Nanobody edits against thioredoxin domain-containing protein 17

Target, thioredoxin domain-containing protein 17: MVIKHHVEGYDNFRKFIDKFDSKGQVVHVYFCGSKLENGESWCDDCERAKPVIQQELEKADPNSHFVYVEVGDRPTWKDPNCPFRKDPKTKLMVLPTIVRWKCPQRLEGEQCEKPELVNMLFSEED

Starting nanobody, numbered sequentially along the chain: QVQLVETGGGLVQAGGSLRLSCAASGRNASRLSIAWFRQAPGTEREFVALINKYGSTEYADSVKGRFVISRDNDKNMAYLQMNSLKSEDTAIYYCGALGVLYLDPEIVANFVDYWGQGTQVTVSS

This is the structural model for those sequences.
């Protein structure tokens, strides 16, 4: 089982990720639309990807880290000035997005719904 | 700026119960996760429990099943109900507030933004 973390919002994400020391372990970050009152994301694509990501996490290196990030509500995400879109470390264009932190590897949108692609990301060697 | 004040500590016999309160004041305090920690002399602060703004909870293994964390966002209060107390529960208990929803217990203390002053809990045999 991978080591999980959960944050919401850009400021909380930057505070966490800038201070976080993975001690050389791989870090994957999953960006998703924030939860509504019913506990589900406003982002339908993110909800479709969730069970796939959960399934593939069971196979991932248990020493690796998985950071679940709620980017904000739909108006926050749709704002072209959304900081997740502008930050050169994230450069988000679509939700969901999974990145290997500080590495070029990422999956975007419907790629996150494909178990083989998610497994390849989580299993990729340095 | 958020300020936290713990109350409810005291002396209690083993097997007994105690309820700690954490009063939070300040702008946006209800948006923060509240966590309880404890520290016995000569040790590092140990994670006890966390409750986030959605009401989701996490517990250290050593207290699971005995302690219950809860919150009342209208009153900006968090509570720690401690049941079946043991001598090893003796410690200063601190509440902390942080912006993250969940972190691994091994690192969560490093991400606490605001700490209370602490309240002593002493469990006598």
């Amino acid at each position: 089982m991978v080591i999980k973390h959960h944050v919401e919002g850009y400021d909380n994400f930057r505070k966490f990720i800038d201070k976080f020391d993975s001690k050389g372990q791989v870090v994957h970050v999953y960006f998703c639309g924030s939860k509504l009152e019913n506990g589900e994301s406003w982002c339908d694509d993110c909800e479709r990807a969730k069970p796939v990501i959960q399934q593939e996490l069971e196979k991932a290196d248990p020493n690796s880290h998985f950071v679940y990030v709620e980017v904000g509500d739909r108006p926050t995400w749709k704002d072209p000035n959304c900081p997740f879109r502008k930050d050169p470390k994230t450069k988000l264009m679509v939700l969901p997005t999974i990145v290997r932190w500080k590495c070029p590897q990422r999956l975007e949108g419907e790629q996150c719904e494909k178990p083989e692609l998610v497994n390849m990301l989580f299993s990729e060697e340095d | 700026q958020v300020q936290l004040v713990e109350t409810g500590g005291g002396l209690v016999q083993a097997g007994g119960s105690l309820r700690l309160s954490c009063a939070a004041s300040g702008r946006n305090a209800s948006r923060l996760s509240i966590a309880w920690f404890r520290q016995a002399p000569g040790t590092e602060r140990e994670f006890v429990a966390l409750i986030n703004k959605y009401g989701s909870t996490e517990y250290a293994d050593s207290v699971k099943g005995r302690f219950v964390i809860s919150r009342d966002n209208d009153k900006n209060m968090a509570y720690l109900q401690m049941n079946s107390l043991k001598s090893e529960d003796t410690a200063i208990y601190y509440c902390g507030a942080l912006g993250v929803l969940y972190l691994d217990p091994e690192i969560v203390a490093n991400f606490v933004d605001y700490w209370g002053q602490g309240t002593q809990v002493t469990v006598s045999s």

All structures and outcomes here are computed predictions, and none rests on a binding measurement.

Step 1. The edit is I to L at position 107, in the binder's CDR3, and predicted binding is reduced. Both side chains rest against target F20, so the contacts do not explain the drop. The two are isomers, which suggests that shape matters here as well as hydrophobicity. I107 stays.

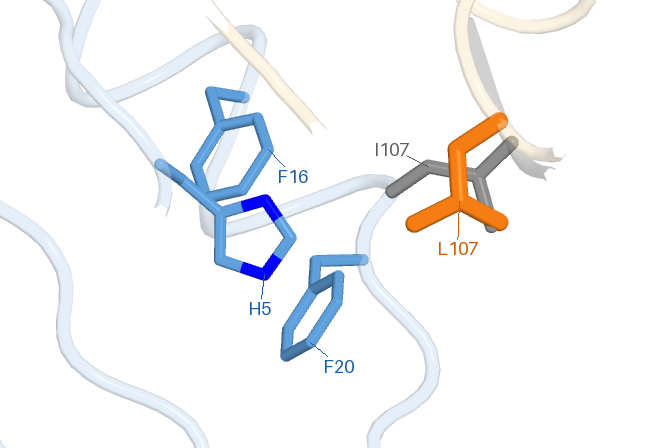
I to L at position 107 near target H5, F16 and F20, with the old side chain gray, the new one orange and target residues blue. In every panel, a dashed line is a polar contact in that particular model; the description keeps to bonds found in a majority of the models.

Step 2. Changing G to I at position 99, also in CDR3, makes the modelled interface deteriorate sharply. The backbone of G99 hydrogen-bonds to N12 in a target helix, whereas the edited binder cannot be placed reliably. Glycine probably allows a close approach or a backbone bend that isoleucine prevents, and it is retained.

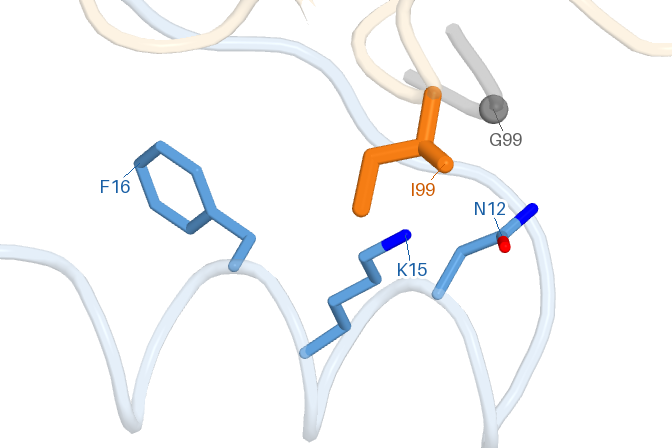
G to I at position 99, with target N12, K15 and F16.

Step 3. With N to S at position 110 in CDR3, the modelled interface improves. Either residue hydrogen-bonds through its backbone to K19 in the target helix, so the contacts offer no clear reason for the gain. This becomes the best design so far.

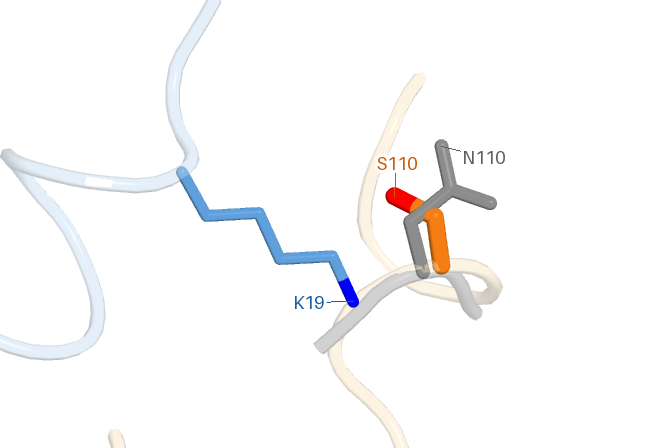
N to S at position 110, beside target K19.

Step 4. The edit K to Y at position 53, in CDR2, is predicted to destabilize the complex greatly. K53 forms a salt bridge with target E8, while the neutral tyrosine finds no lasting partner. CDR3 also loses contacts with target H5 and V7, suggesting that the charge pair helps seat the whole binder. K53 is kept.

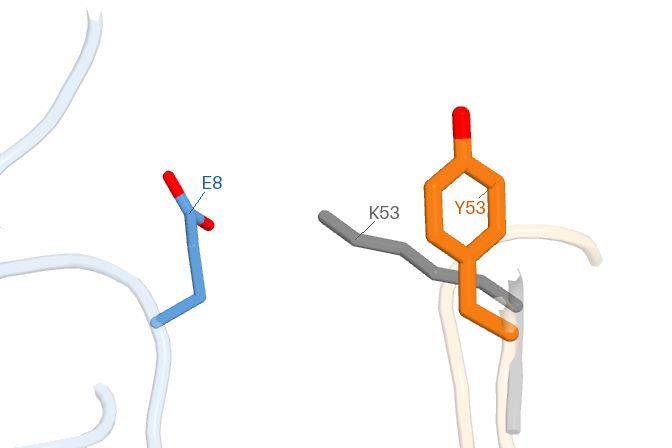
K to Y at position 53, beside target E8.

Step 5. Two CDR3 edits come together, L to Y at position 101 and S to L at position 110, and the result scores far below the best design so far. L101 had paired backbone to backbone with target H6 and nestled against H6, V7 and E8, while S110 had bonded to target K19. The binding arrangement is now uncertain, and neither edit can be singled out. Both are dropped.

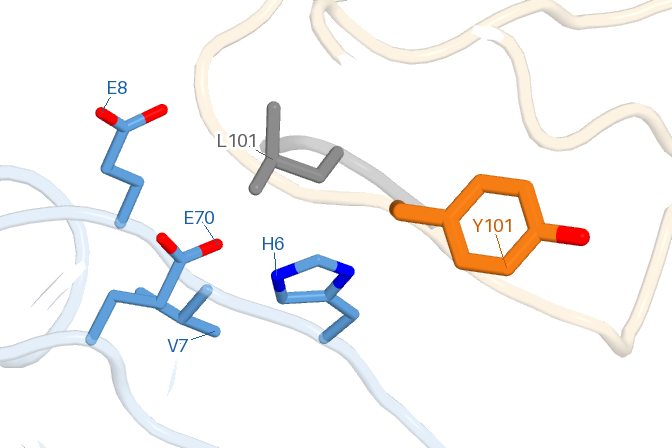
L to Y at position 101, with target H6, V7, E8 and E70.

Step 6. After L to V at position 103 in CDR3, predicted binding is improved. Valine touches target H5 and F16 just as leucine did. Nearby, binder V100 gains contact with F16, though binder I107 loses contact with H5. The shorter side chain may let the loop settle more closely around F16. V103 is carried forward.

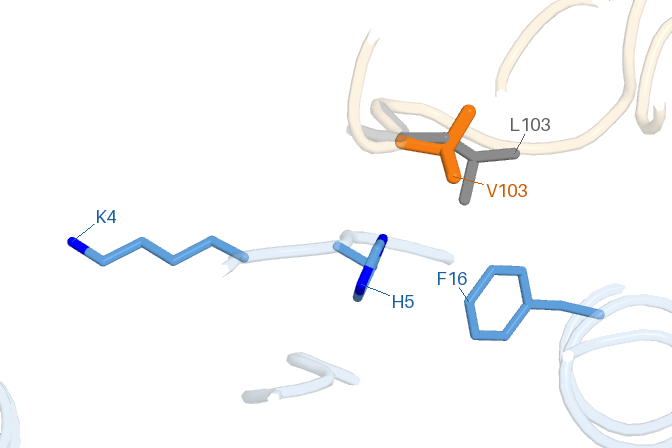
L to V at position 103, with target K4, H5 and F16.

Step 7. Combining L to F at position 101 with I to V at position 107 greatly reduces predicted binding. The old residues lay against the target's H6 to E8 strand and F20, respectively; the variant has no dependable placement. A rigid ring at 101 or a shorter side chain at 107 could be responsible, and neither is adopted.

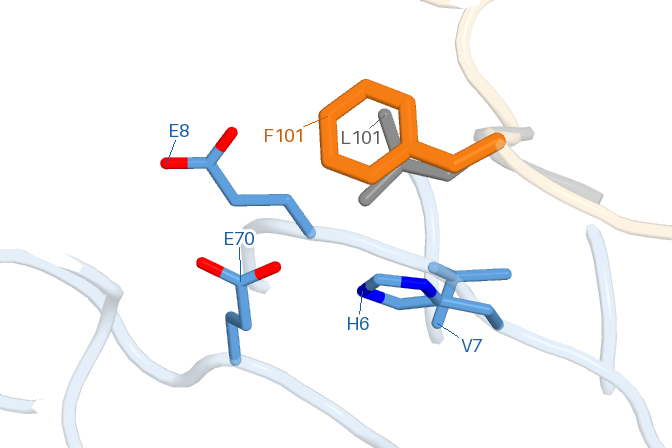
L to F at position 101, with target H6, V7, E8 and E70.

Step 8. The edits are Y to R at position 54, in CDR2, and S to K at position 110; together they are predicted to stabilize the complex. Y54 touched target K35 and E70 and hydrogen-bonded to E70. R54 forms salt bridges with target E8 and E70, though it sits near the like charge of K35. K110 hydrogen-bonds to the backbone of target K19, where serine had used its own backbone.

Elsewhere, binder I107 regains target H5, while binder L101 loses V7 and V103 loses H5. Charge pairing is a plausible source of the gain, but the edits share the credit, and both enter the best design so far.

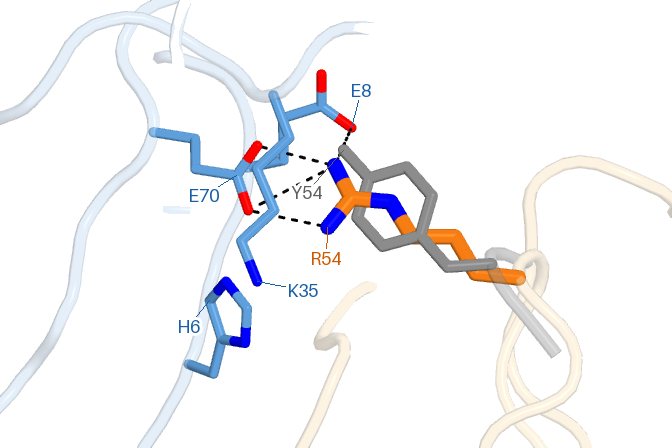
Y to R at position 54, with target H6, E8, K35 and E70.

Step 9. With L to H at position 101 and D to R at position 104, both in CDR3, the modelled interface deteriorates severely. L101 had paired with target H6, and D104 had touched target I3 and bonded through its backbone to H5. No convincing complex emerges. Either the polar ring or the charge reversal might disturb this strand pairing, and both are discarded.

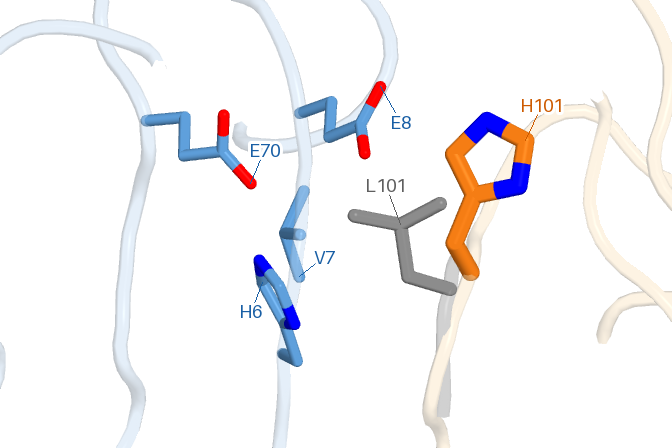
L to H at position 101, with target H6, V7, E8 and E70.

Step 10. A single edit, L to E at position 101, leaves predicted binding much reduced. Where leucine lay against target H6, the model can no longer position the binder with confidence. A carboxylate is probably a poor substitute for a hydrophobic side chain so near target E8 and E70. L101 remains.

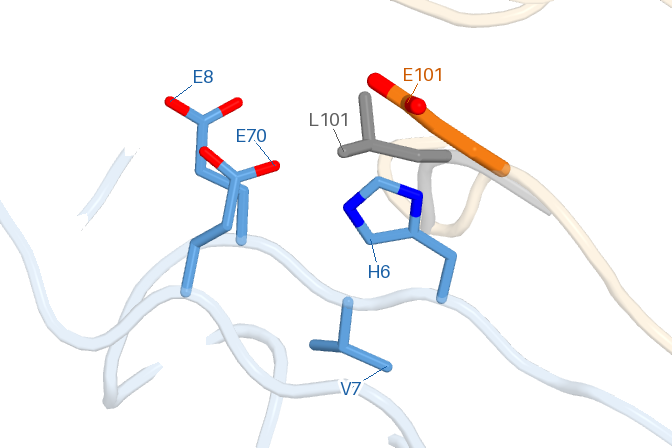
L to E at position 101, with target H6, V7, E8 and E70.

Step 11. Changing V to L at position 103 gives a design that scores below the best so far. Leucine keeps target F16 and adds H5, but binder V100 loses its contact with F16. This mirrors step 6 and strengthens the inference that a compact residue at 103 lets V100 reach the ring. V103 is retained.

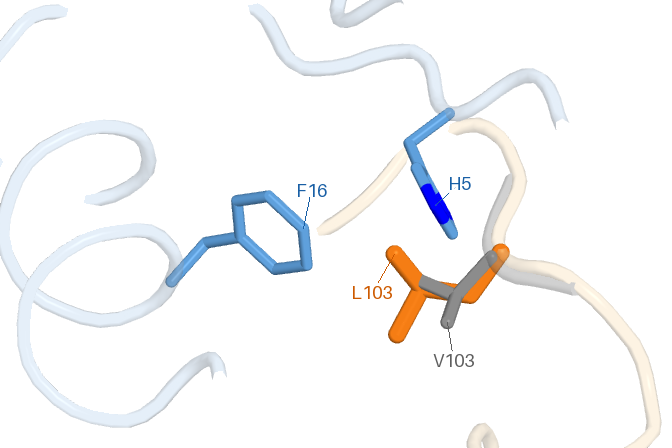
V to L at position 103, with target H5 and F16.

Step 12. The edit V to Y at position 103 is predicted to destabilize the complex severely. Valine sat against target F16, whereas the tyrosine variant yields no trustworthy arrangement. Valine, leucine and tyrosine fare progressively worse as they grow, consistent with limited room here. The edit is dropped.

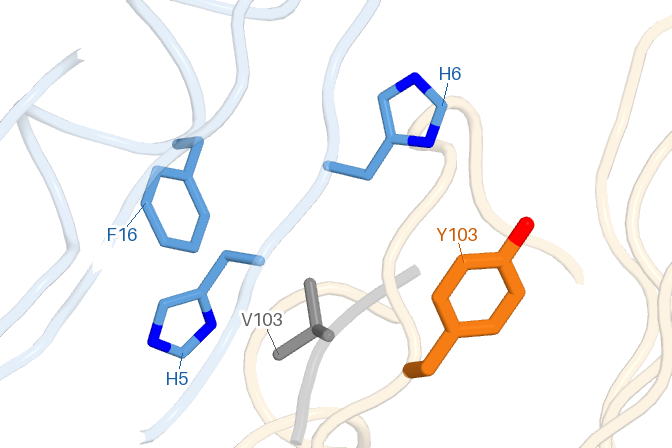
V to Y at position 103, with target H5, H6 and F16.

Step 13. With I to S at position 107, the modelled interface deteriorates. Isoleucine covered target H5 and F20, and the small, polar serine holds on to neither. Binder V103 picks up H5, apparently without making up the loss. Taken with step 1, this suggests that the site prefers both isoleucine's hydrophobic bulk and its shape, so I107 stays.

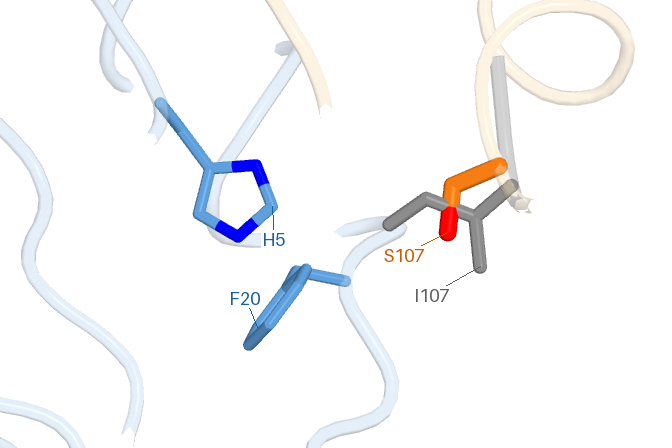
I to S at position 107, with target H5 and F20.

Step 14. Made alone, L to Y at position 101 scores far below the best design so far. Tyrosine preserves leucine's backbone pairing and side-chain contact with target H6, and it also touches and hydrogen-bonds to target E8. These contacts do not account for the result, a reminder that an added hydrogen bond need not improve a design. Leucine is kept.

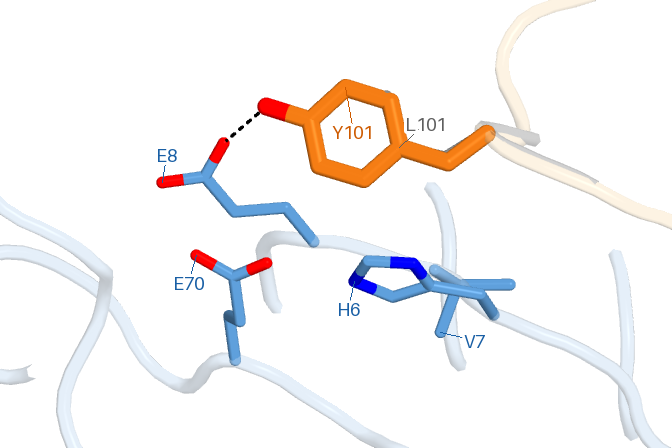
L to Y at position 101, with target H6, V7, E8 and E70.

Step 15. After R to N at position 54, predicted binding is greatly reduced. Arginine's salt bridges to target E8 and E70 vanish, and the short, neutral asparagine makes no persistent contact. Those bridges appear to be worth more than any relief from repulsion by target K35. R54 remains.

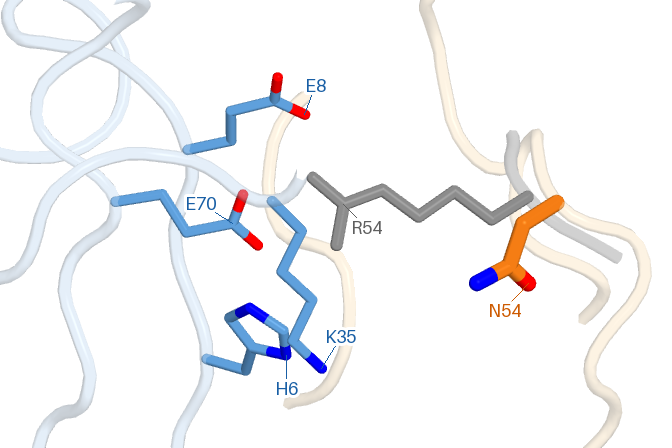
R to N at position 54, with target H6, E8, K35 and E70.

Step 16. Pairing V to L at position 100 with D to S at position 104, both in CDR3, leaves predicted binding essentially unchanged. L100 keeps valine's contacts with target V7 and F16 and also reaches N12. S104 keeps the backbone bond to target H5 but lets go of I3. The edits may each be neutral or may cancel, and neither is carried forward.

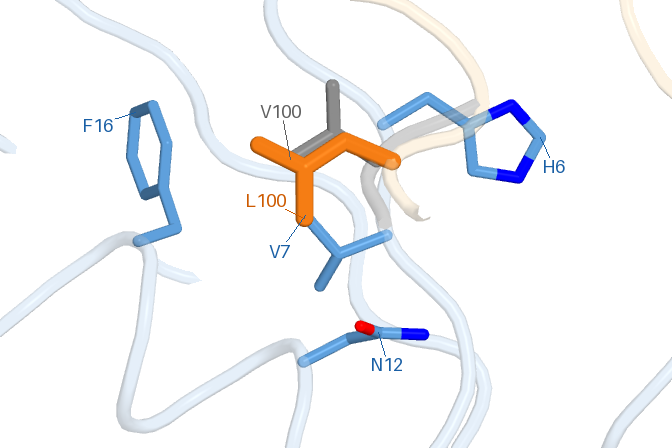
V to L at position 100, with target H6, V7, N12 and F16.

Step 17. The edit R to E at position 54 makes the modelled interface deteriorate steeply. Glutamate forms a salt bridge with target K35, but gives up arginine's bridges to E8 and E70 and puts a negative charge close to E70. The acidic residues seem to dominate this patch, so arginine stays.

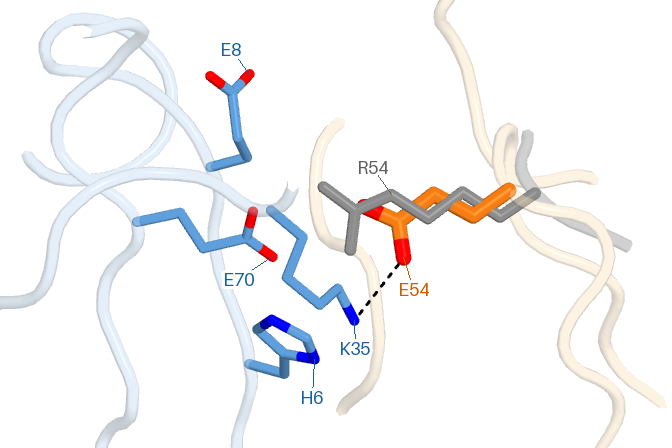
R to E at position 54, with target H6, E8, K35 and E70.

Step 18. Together, R to K at position 54 and D to S at position 113, in CDR3, are predicted to destabilize the complex greatly. K54 still bridges to target E8 and E70 and avoids the close approach to K35. S113 loses the salt bridge that D113 made with target K15. That loss is a plausible cause, but lysine may also be a poorer fit than arginine, and the pair cannot be separated. Neither edit is kept.

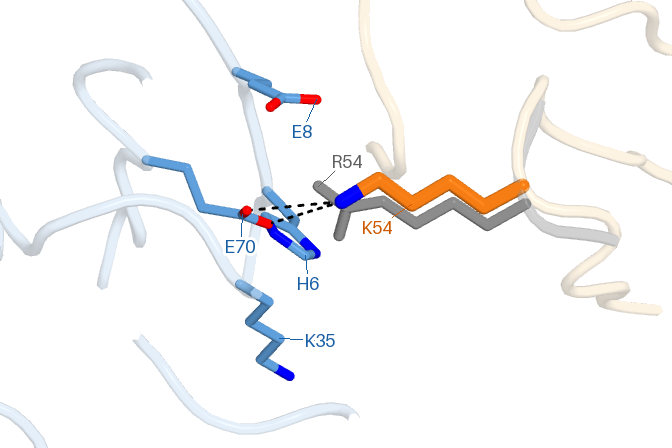
R to K at position 54, with target H6, E8, K35 and E70.

The best design overall comes from step 8. It carries R54, V103 and K110, has a confidently modelled interface, and scores far above the starting nanobody.

Final sequence: QVQLVETGGGLVQAGGSLRLSCAASGRNASRLSIAWFRQAPGTEREFVALINKRGSTEYADSVKGRFVISRDNDKNMAYLQMNSLKSEDTAIYYCGALGVLYVDPEIVAKFVDYWGQGTQVTVSS

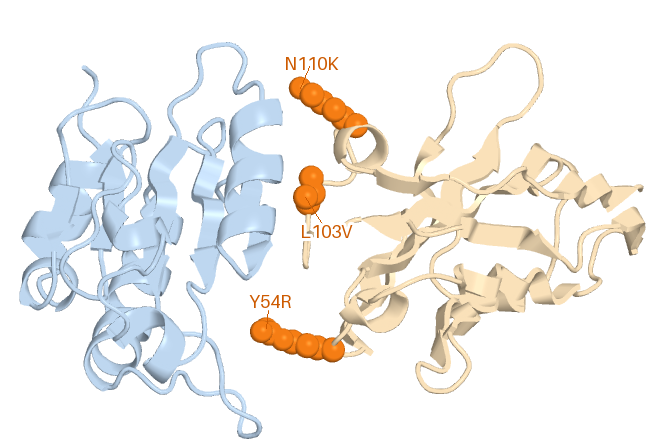
The whole final complex, with the target pale blue, the binder pale orange and side chains that differ from the start as orange spheres.

For this target, the predictions favor a CDR3 that runs along the I3 to E8 strand, with binder L101 and Y102 pairing backbone to backbone with target H6, and D104 bonding to H5. Leucine is preferred at 101: tyrosine and glutamate each fare much worse alone, as do the double edits containing phenylalanine or histidine. Beside the strand, target F16 and F20 call for well-fitted hydrophobic side chains, supplied by binder V100, a compact V103, I107 and F111. Glycine is favored at 99, next to target N12.

Around this core, the predictions favor positive charge at binder positions 53 and 54, facing target E8 and E70. They also support keeping binder D113 opposite target K15, although it is never edited alone. Position 110 bonds with target K19 as asparagine, serine or lysine, and seems more tolerant. The changes to avoid are added bulk at 99 or 103, a small polar residue at 107, and loss or reversal of the positive charges in CDR2.